# An antibody Fv against a Cupriavidus DUF2188 protein

A histidine on the target's first strand was the landmark of this site, which also took in a second histidine, a few aliphatic side chains and loops rich in glycine and acidic residues. The target was a DUF2188 domain-containing protein from Cupriavidus. All structures and binding effects here came from evaluating computer models, and none was measured.

Target: MPNIHVVPADNGWTVEHAGGGDGTTFPSQEEAVRAGTEQAKREKVELLVHGRDGQIQEPNSFGNDPRDIKG

Starting Fv: VH: EVKLVESEGGLVQPGSSMKFSCTASGFTFRRFIMAWVRQVPGKGLEWVANIDPNGSYIDYLDSLKSRFIISRDNAKNILYLQMSSLKSEDTATYYCARAIPRRGGDYWGQGTTLTVSS VL: DIVMTQSQKFMSTSVGDRVSVTCKASQNIKKRLAWYQQKPGQSPKALIYSASTRFSGVPDRFTGSGSGTDFTLTINNVQSEDLAYFCQQYFKSPVTFGGGTKLEIK

Predicted structure:
């Protein structure tokens, strides 16, 4: 199964598989990350959350990132 | 400054194996998707493979999947392409590229040329 | 696979001209399209992503437009170093490139 990517978009944040052809856009990064985490858990793949500068967060850093906690 | 440097190319016979390396500097290598793209003389650009930052997911051009292996060493900041059972159609300039997901390759190496000829 | 077609392989132009390079996708790729420039003896350089967004440091004389299947790169004030242009889709794996359009500067 392809990994799940959370990618910035013009009007929010998109959750999509590596390889493309799909994607769901959420109004905020928090919502996209929550949906992406659920999907990655179900599919037993990694979640990669992208910064707007193109850097990808560490696969584990998401669970420890203060931004992952509902604010 | 982002810099990508491919290892030296070569001339090999059909059926041979070859391994390219690409040394990265000027950015946090382990946080980026990396790719190999080749430019076939007279045919243009062809995507070969990409590899996620942690190496857990790899995507190949289907026609190359059985003969080419992409890998990375995040401790040394090196991207690799192992090529086996080489054919004349593998003759190309091979580029190491840093990929921004859904934006393409934002930085490319200078390229390294493989010639597969009897 | 999604086929990217650049129907004009060569275009004659002069320094200072405005030219348009076209690219057609074999299916709807929304705006998941990038443009690259390649000068002789050099590797490709990224110009445009998302059909119309310039990469950082790319001059505003490069303008991208289109969505769906028909895309255009417009180059204002053509310079002597403007030689070859490729489109690329990243809507769906495998990533595929157009065959390229080479400017012949007079």
């Amino acid at each position: 199964m392809p990994n799940i990517h959370v990618v910035p978009a013009d009007n929010g944040w998109t959750v999509e598989h590596a390889g493309g052809g799909d994607g769901t856009t959420f109004p905020s990064q928090e919502e996209a990350v929550r949906a992406g985490t659920e999907q990655a858990k179900r599919e037993k793949v990694e979640l990669l959350v992208h910064g707007r500068d193109g850097q990808i967060q560490e696969p584990n850093s998401f669970g420890n990132d203060p931004r992952d906690i509902k604010g | 400054e982002v810099k990508l440097v491919e290892s030296e190319g070569g001339l090999v016979q059909p059926g041979s194996s070859m391994k390219f390396s690409c040394t990265a500097s000027g950015f946090t290598f382990r946080r980026f998707i990396m790719a190999w793209v080749r430019q076939v003389p007279g045919k243009g650009l062809e995507w070969v493979a990409n590899i996620d930052p942690n190496g857990s997911y790899i995507d190949y051009l289907d026609s190359l999947k059985s003969r080419f292996i992409i890998s990375r060493d995040n401790a040394k900041n090196i991207l690799y392409l192992q090529m086996s059972s080489l054919k004349s159609e593998d003759t190309a300039t091979y580029y190491c590229a840093r990929a921004i997901p859904r934006r393409g390759g934002d930085y490319w190496g200078q390229g390294t040329t493989l010639t597969v000829s009897s | 696979d999604i086929v990217m077609t650049q129907s004009q392989k060569f275009m004659s132009t002069s320094v200072g001209d405005r030219v348009s390079v076209t690219c057609k996708a074999s299916q709807n790729i929304k705006k998941r399209l990038a443009w690259y420039q390649q000068k002789p003896g050099q590797s490709p350089k990224a110009l445009i992503y998302s059909a119309s967004t310039r990469f950082s440091g790319v001059p505003d004389r490069f303008t991208g437009s289109g969505s769906g299947t028909d895309f255009t790169l417009t180059i204002n004030n053509v310079q002597s170093e403007d030689l070859a242009y490729f489109c690329q889709q990243y809507f769906k794996s495998p990533v595929t490139f157009g065959g390229g359009t080479k400017l012949e500067i007079k």

Antibody residues carry VH or VL, and all others belong to the target. Numbering runs sequentially along each chain.

## CDR-H2 and the surface around Asn3

For the VH Arg30Asn/Asp52Phe design, predicted binding was far worse than for the starting Fv, the current lead. VH Arg30 had formed a salt bridge with Glu58, while VH Asp52 had hydrogen-bonded to Asn3 and rested against Leu48. Both mutations removed a charge, but without a reliable pose neither could be singled out.

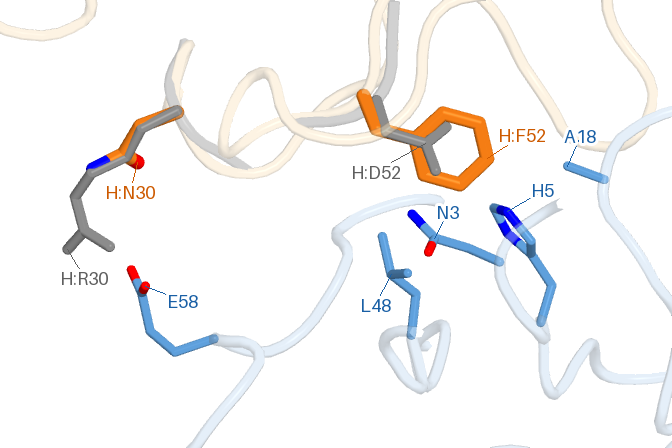
VH Arg30Asn/Asp52Phe laid onto the earlier pose near Asn3, Leu48 and Glu58, with old side chains gray, new ones orange and target residues blue. Dashes in these pictures mark polar contacts in a single prediction; the text follows the consensus of the predictions, so the two can differ.

According to the prediction, VH Asp52Asn/Asn54Leu made the binder much worse at holding the target. VH Asn54 had only grazed Glu46, and the amide replacing VH Asp52 kept its size but not its charge. Again the model found no convincing placement.

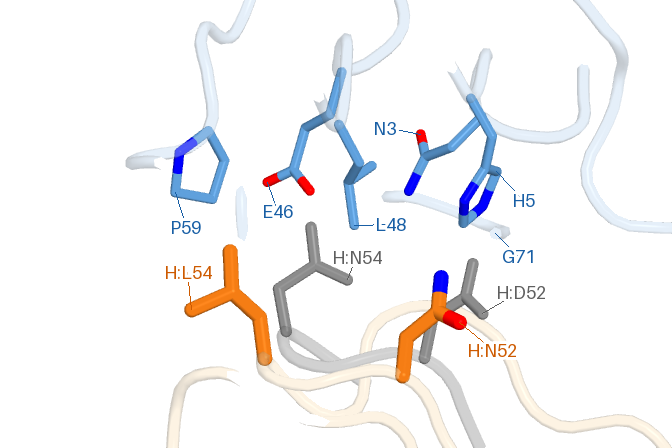
VH Asp52Asn/Asn54Leu with Asn3, Glu46 and Leu48.

Combining VH Asp52Asn with VL Lys92Thr sharply reduced predicted affinity. VL Lys92 had merely brushed Gly19 and Gly21, and the new pose was uncertain. Having twice accompanied a mutation at a marginal contact, the loss of the VH 52 carboxylate was the likelier cause.

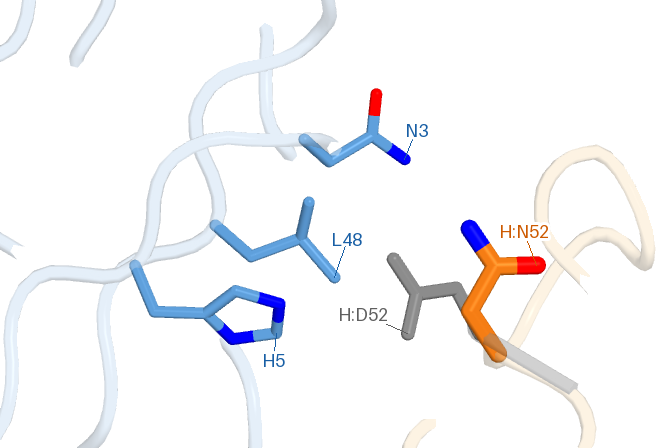
VH Asp52Asn with Asn3, His5 and Leu48.

With VH Phe32Leu/Asp52Tyr in place, the modelled target was engaged less well than by the current lead. VH Leu32 still lay against Gly54 and Gln55. VH Tyr52 leaned on His5 and Ala18 but gave up the Asn3 hydrogen bond and the Leu48 contact, and VH Tyr57 left Pro2. The ring seemed a poor trade for the acid.

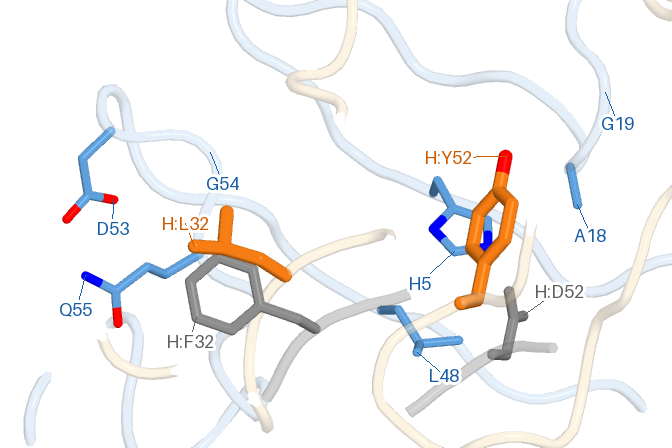
VH Phe32Leu/Asp52Tyr with His5, Ala18, Leu48, Gly54 and Gln55.

## CDR-H1 and the rim of CDR-H2

For VH Arg31Lys/Phe32Val, computed binding was about the same, so the current lead stood. VH Lys31 kept the arginine's Gln55 contact and backbone hydrogen bond with Ile56, and added Ile56 packing and a salt bridge to Glu58. The smaller VH Val32 reached Gln55 but not Gly54. Gain and loss may have cancelled.

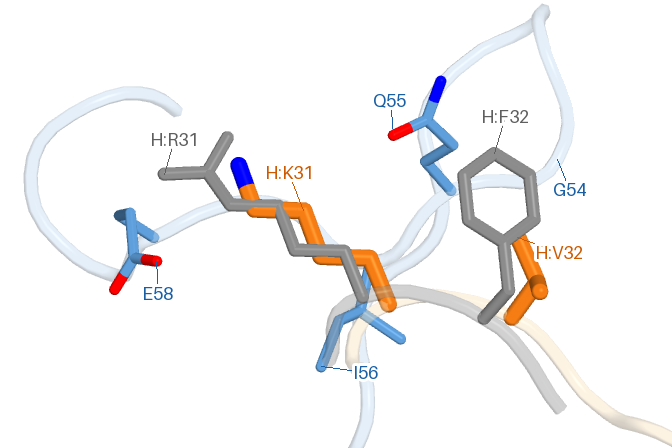
VH Arg31Lys/Phe32Val with Gly54, Gln55, Ile56 and Glu58.

The prediction for VH Phe32Tyr/Tyr57Leu was a far weaker grip on the target. The original rings had covered Gly54 and Gln55 (VH 32) and Pro2 and Ala18 (VH 57). No trustworthy pose showed whether the added hydroxyl or the lost ring mattered more.

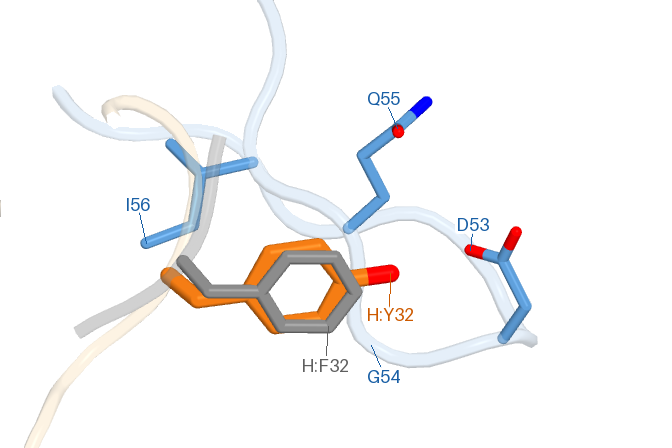
VH Phe32Tyr with Asp53, Gly54, Gln55 and Ile56.

The VH Tyr57Gln substitution enhanced predicted affinity and became the current lead. The tyrosine had packed against Pro2 and Ala18. Glutamine kept Pro2, traded Ala18 for Asn3 and hydrogen-bonded to the Asn3 backbone. A flexible amide suits exposed main chain, which probably explained the gain.

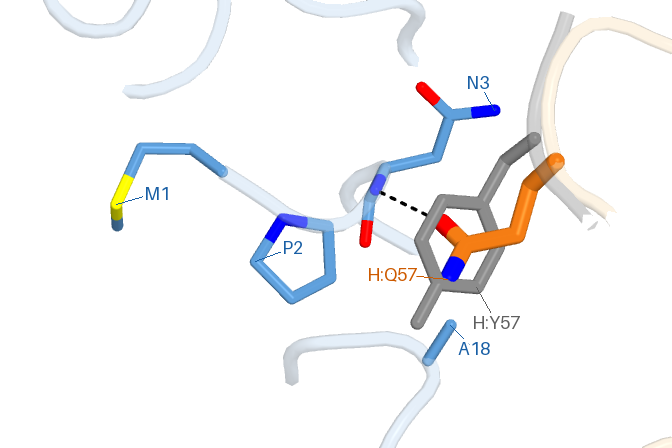
VH Tyr57Gln with Met1, Pro2, Asn3 and Ala18.

With VH Arg31Phe in place, predicted engagement fell below that of the current lead. The Gln55 contact and the backbone bond with Ile56 survived, but the salt bridge that VH Arg31 made to Glu58 in this lead was gone. Together with the tolerated lysine, this suggested that positive charge mattered here.

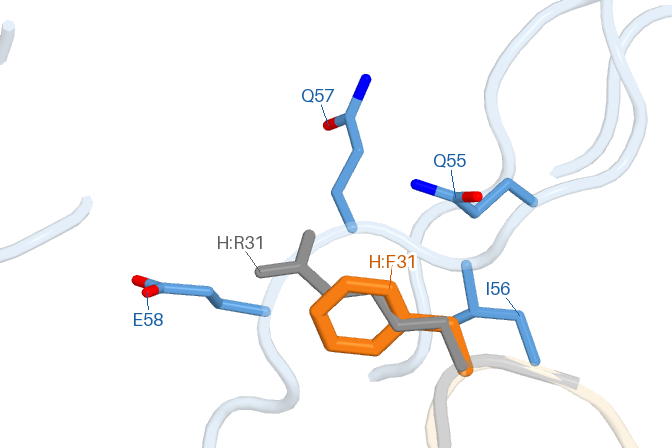
VH Arg31Phe with Gln55, Ile56 and Glu58.

For VH Phe32Gln/Arg103Lys, the modelled interface bound far worse. VH Gln32 scarcely reached Gly54 and Gln55. In CDR-H3, VH Lys103 lost the arginine's hydrogen bond to the Arg52 backbone and only skimmed that loop. Two holds on the same loop had loosened together.

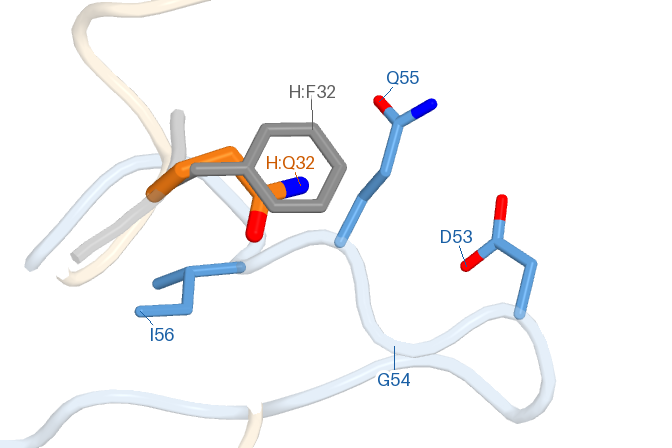
VH Phe32Gln with Asp53, Gly54 and Gln55.

According to the prediction, VH Arg31His/Ile33Pro left the binder much worse at holding the target. Histidine is shorter than arginine and mostly neutral, a poor partner for Glu58. Proline replaced a side chain that had touched Ile56 and could have distorted the backbone. With no dependable pose, both explanations remained guesses.

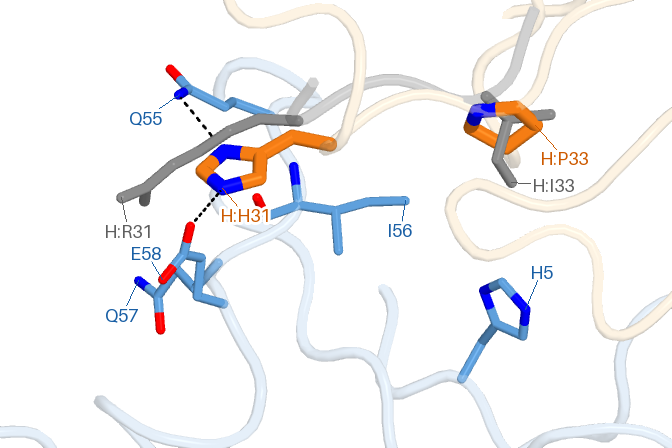
VH Arg31His/Ile33Pro with Gln55, Ile56 and Glu58.

## CDR-H2 and its neighbours around His5

Pairing VH Asp52Glu with VL Ile29Val raised predicted affinity, and both were carried into the current lead. Longer by one methylene, VH Glu52 kept the Asn3 hydrogen bond and Leu48 contact while also hydrogen-bonding to and packing against His5. VL 29 had no consistent target contact before or after, though VL Lys92 now settled against Gly21. The acid's extra reach was the more direct explanation, but it was never tested alone.

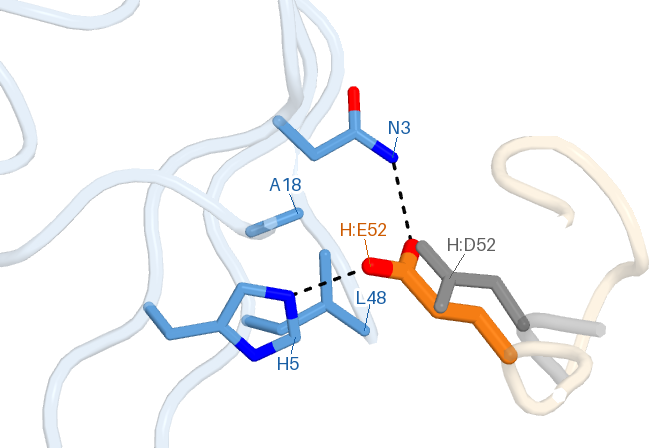
VH Asp52Glu with Asn3, His5 and Leu48.

With VH Asp59Trp in place, the target was predicted to be held less well than by the current lead. Neither side chain touched it consistently. Nearby VH Gln57 left Ala18, which it touched in this lead, and gained hydrogen bonds to Asn3 and the Met1 backbone. These contacts did not explain the decline.

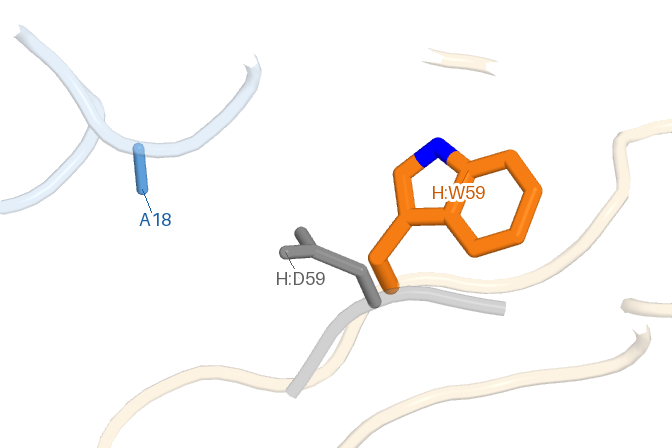
VH Asp59Trp with Ala18.

For VH Phe32Leu/Ser56Thr, predicted binding was essentially unchanged, and the pair was not kept. VH Leu32 retained Gln55 but lost Gly54. VH Ser56 had hydrogen-bonded to both Asn3 and Glu46, whereas threonine kept only Asn3. The Gly54 and Glu46 contacts therefore looked dispensable in this background.

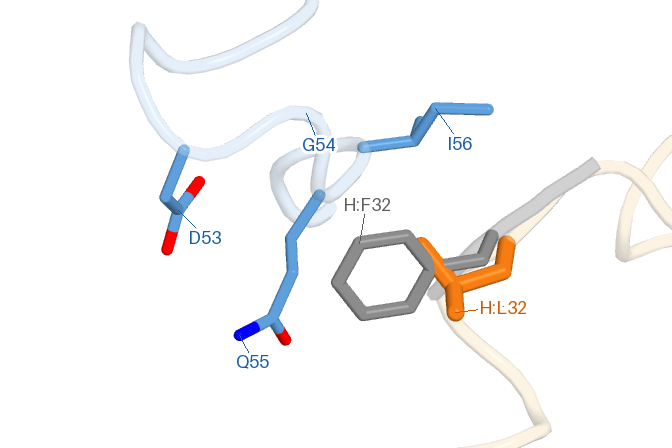
VH Phe32Leu with Gly54, Gln55 and Ile56.

According to the model, VH Pro53Leu/Gln57Tyr made the binder no better or worse at holding the target, so the current lead stayed. VH Leu53 covered Leu48 and Ile56 as proline had. VH Tyr57 kept Pro2 and Ala18 but dropped the bond to the Asn3 backbone. VH Glu52 also lost its His5 packing and VH Asn54 a hydrogen bond to Glu46, apparently at little net cost.

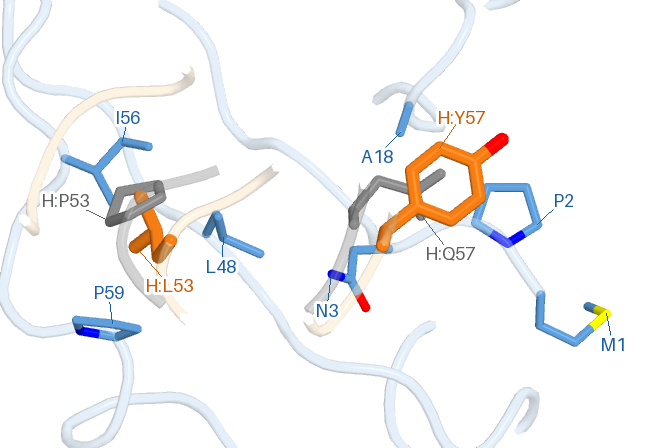
VH Pro53Leu/Gln57Tyr with Pro2, Asn3, Ala18, Leu48 and Ile56.

## The glycine-containing loops

The combination of VH Gln57Tyr and VL Phe91Trp enhanced predicted affinity and became the current lead. VH Tyr57 again kept its packing and gave up the Asn3 backbone bond. VL Trp91 preserved the phenylalanine's backbone hydrogen bond and packing with Gly21, and extended onto Asp22. Glycines leave flat backbone exposed for a broad ring, so tryptophan was the plausible source of the gain, although no design isolated it.

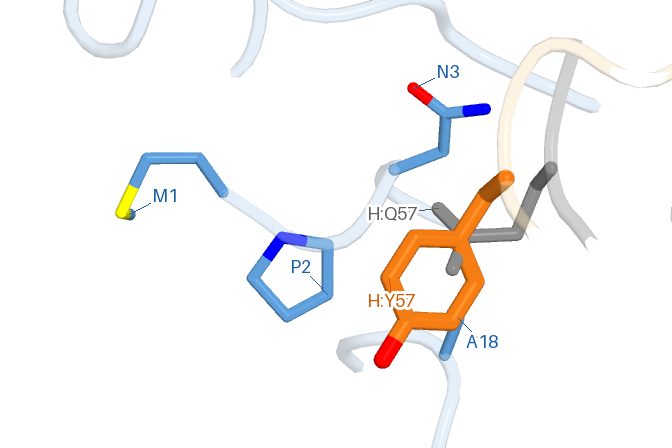
VH Gln57Tyr with Pro2, Asn3 and Ala18.

With VH Thr28Ser/Phe32Gln in place, modelled engagement was far poorer than for the current lead. VH Ser28 lost the threonine's hydrogen bond to Gln55, VH Gln32 again made only glancing contact with Gly54 and Gln55, and VH Arg31 slipped off Gln55 too. Both designs with glutamine at VH 32 had fared badly, suggesting a need for a nonpolar side chain.

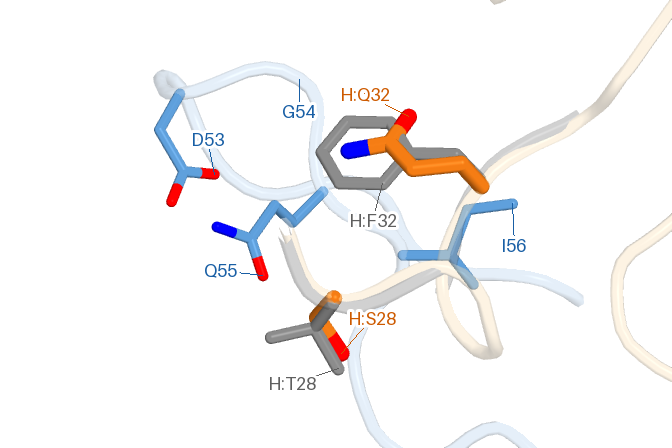
VH Thr28Ser/Phe32Gln with Gly54, Gln55 and Ile56.

## The whole interface

The best design carried VH Asp52Glu and VL Ile29Val/Phe91Trp, with VH 57 back at its original tyrosine. It had a confidently modelled interface and was predicted to bind far better than the starting Fv.

Final Fv: VH: EVKLVESEGGLVQPGSSMKFSCTASGFTFRRFIMAWVRQVPGKGLEWVANIEPNGSYIDYLDSLKSRFIISRDNAKNILYLQMSSLKSEDTATYYCARAIPRRGGDYWGQGTTLTVSS VL: DIVMTQSQKFMSTSVGDRVSVTCKASQNVKKRLAWYQQKPGQSPKALIYSASTRFSGVPDRFTGSGSGTDFTLTINNVQSEDLAYFCQQYWKSPVTFGGGTKLEIK

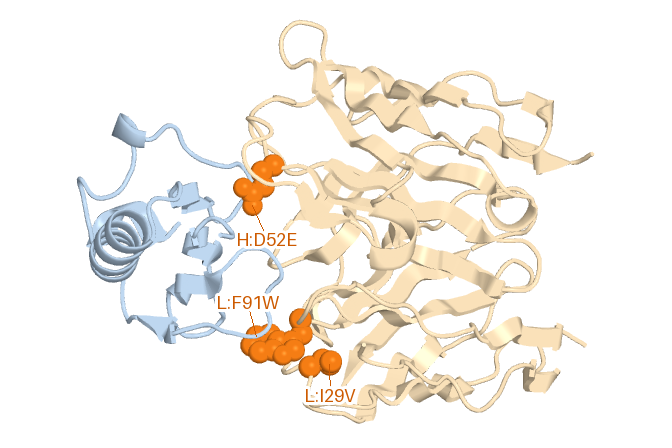
The final complex, with the target pale blue, the Fv pale orange and side chains differing from the start as orange spheres.

The predictions favored an acid at VH 52, particularly a glutamate able to reach both Asn3 and His5. Along the target's Gly54 to Glu58 stretch, they favored arginine or lysine at VH 31, a nonpolar residue at VH 32 and, less certainly, threonine at VH 28. Proline or leucine at VH 53 suited Leu48 and Ile56. At VH 57, glutamine beat tyrosine in the starting background, yet tyrosine served well later.

The Gly19 to Asp22 loop appeared to want backbone hydrogen bonds from VL 91 and VL Ser93, plus a broad aromatic at VL 91. The best model also placed VH Arg102 on Asp10, VL Arg32 on Glu16 and VH Arg103 on the Arg52 backbone, though none of these was tested alone.

The predictions argued against neutral residues at VH 31 or VH 52, glutamine at VH 32 and tryptophan at VH 59. Tyrosine at VH 32, proline at VH 33, leucine at VH 57 and lysine at VH 103 were also suspect, but each appeared only alongside another mutation.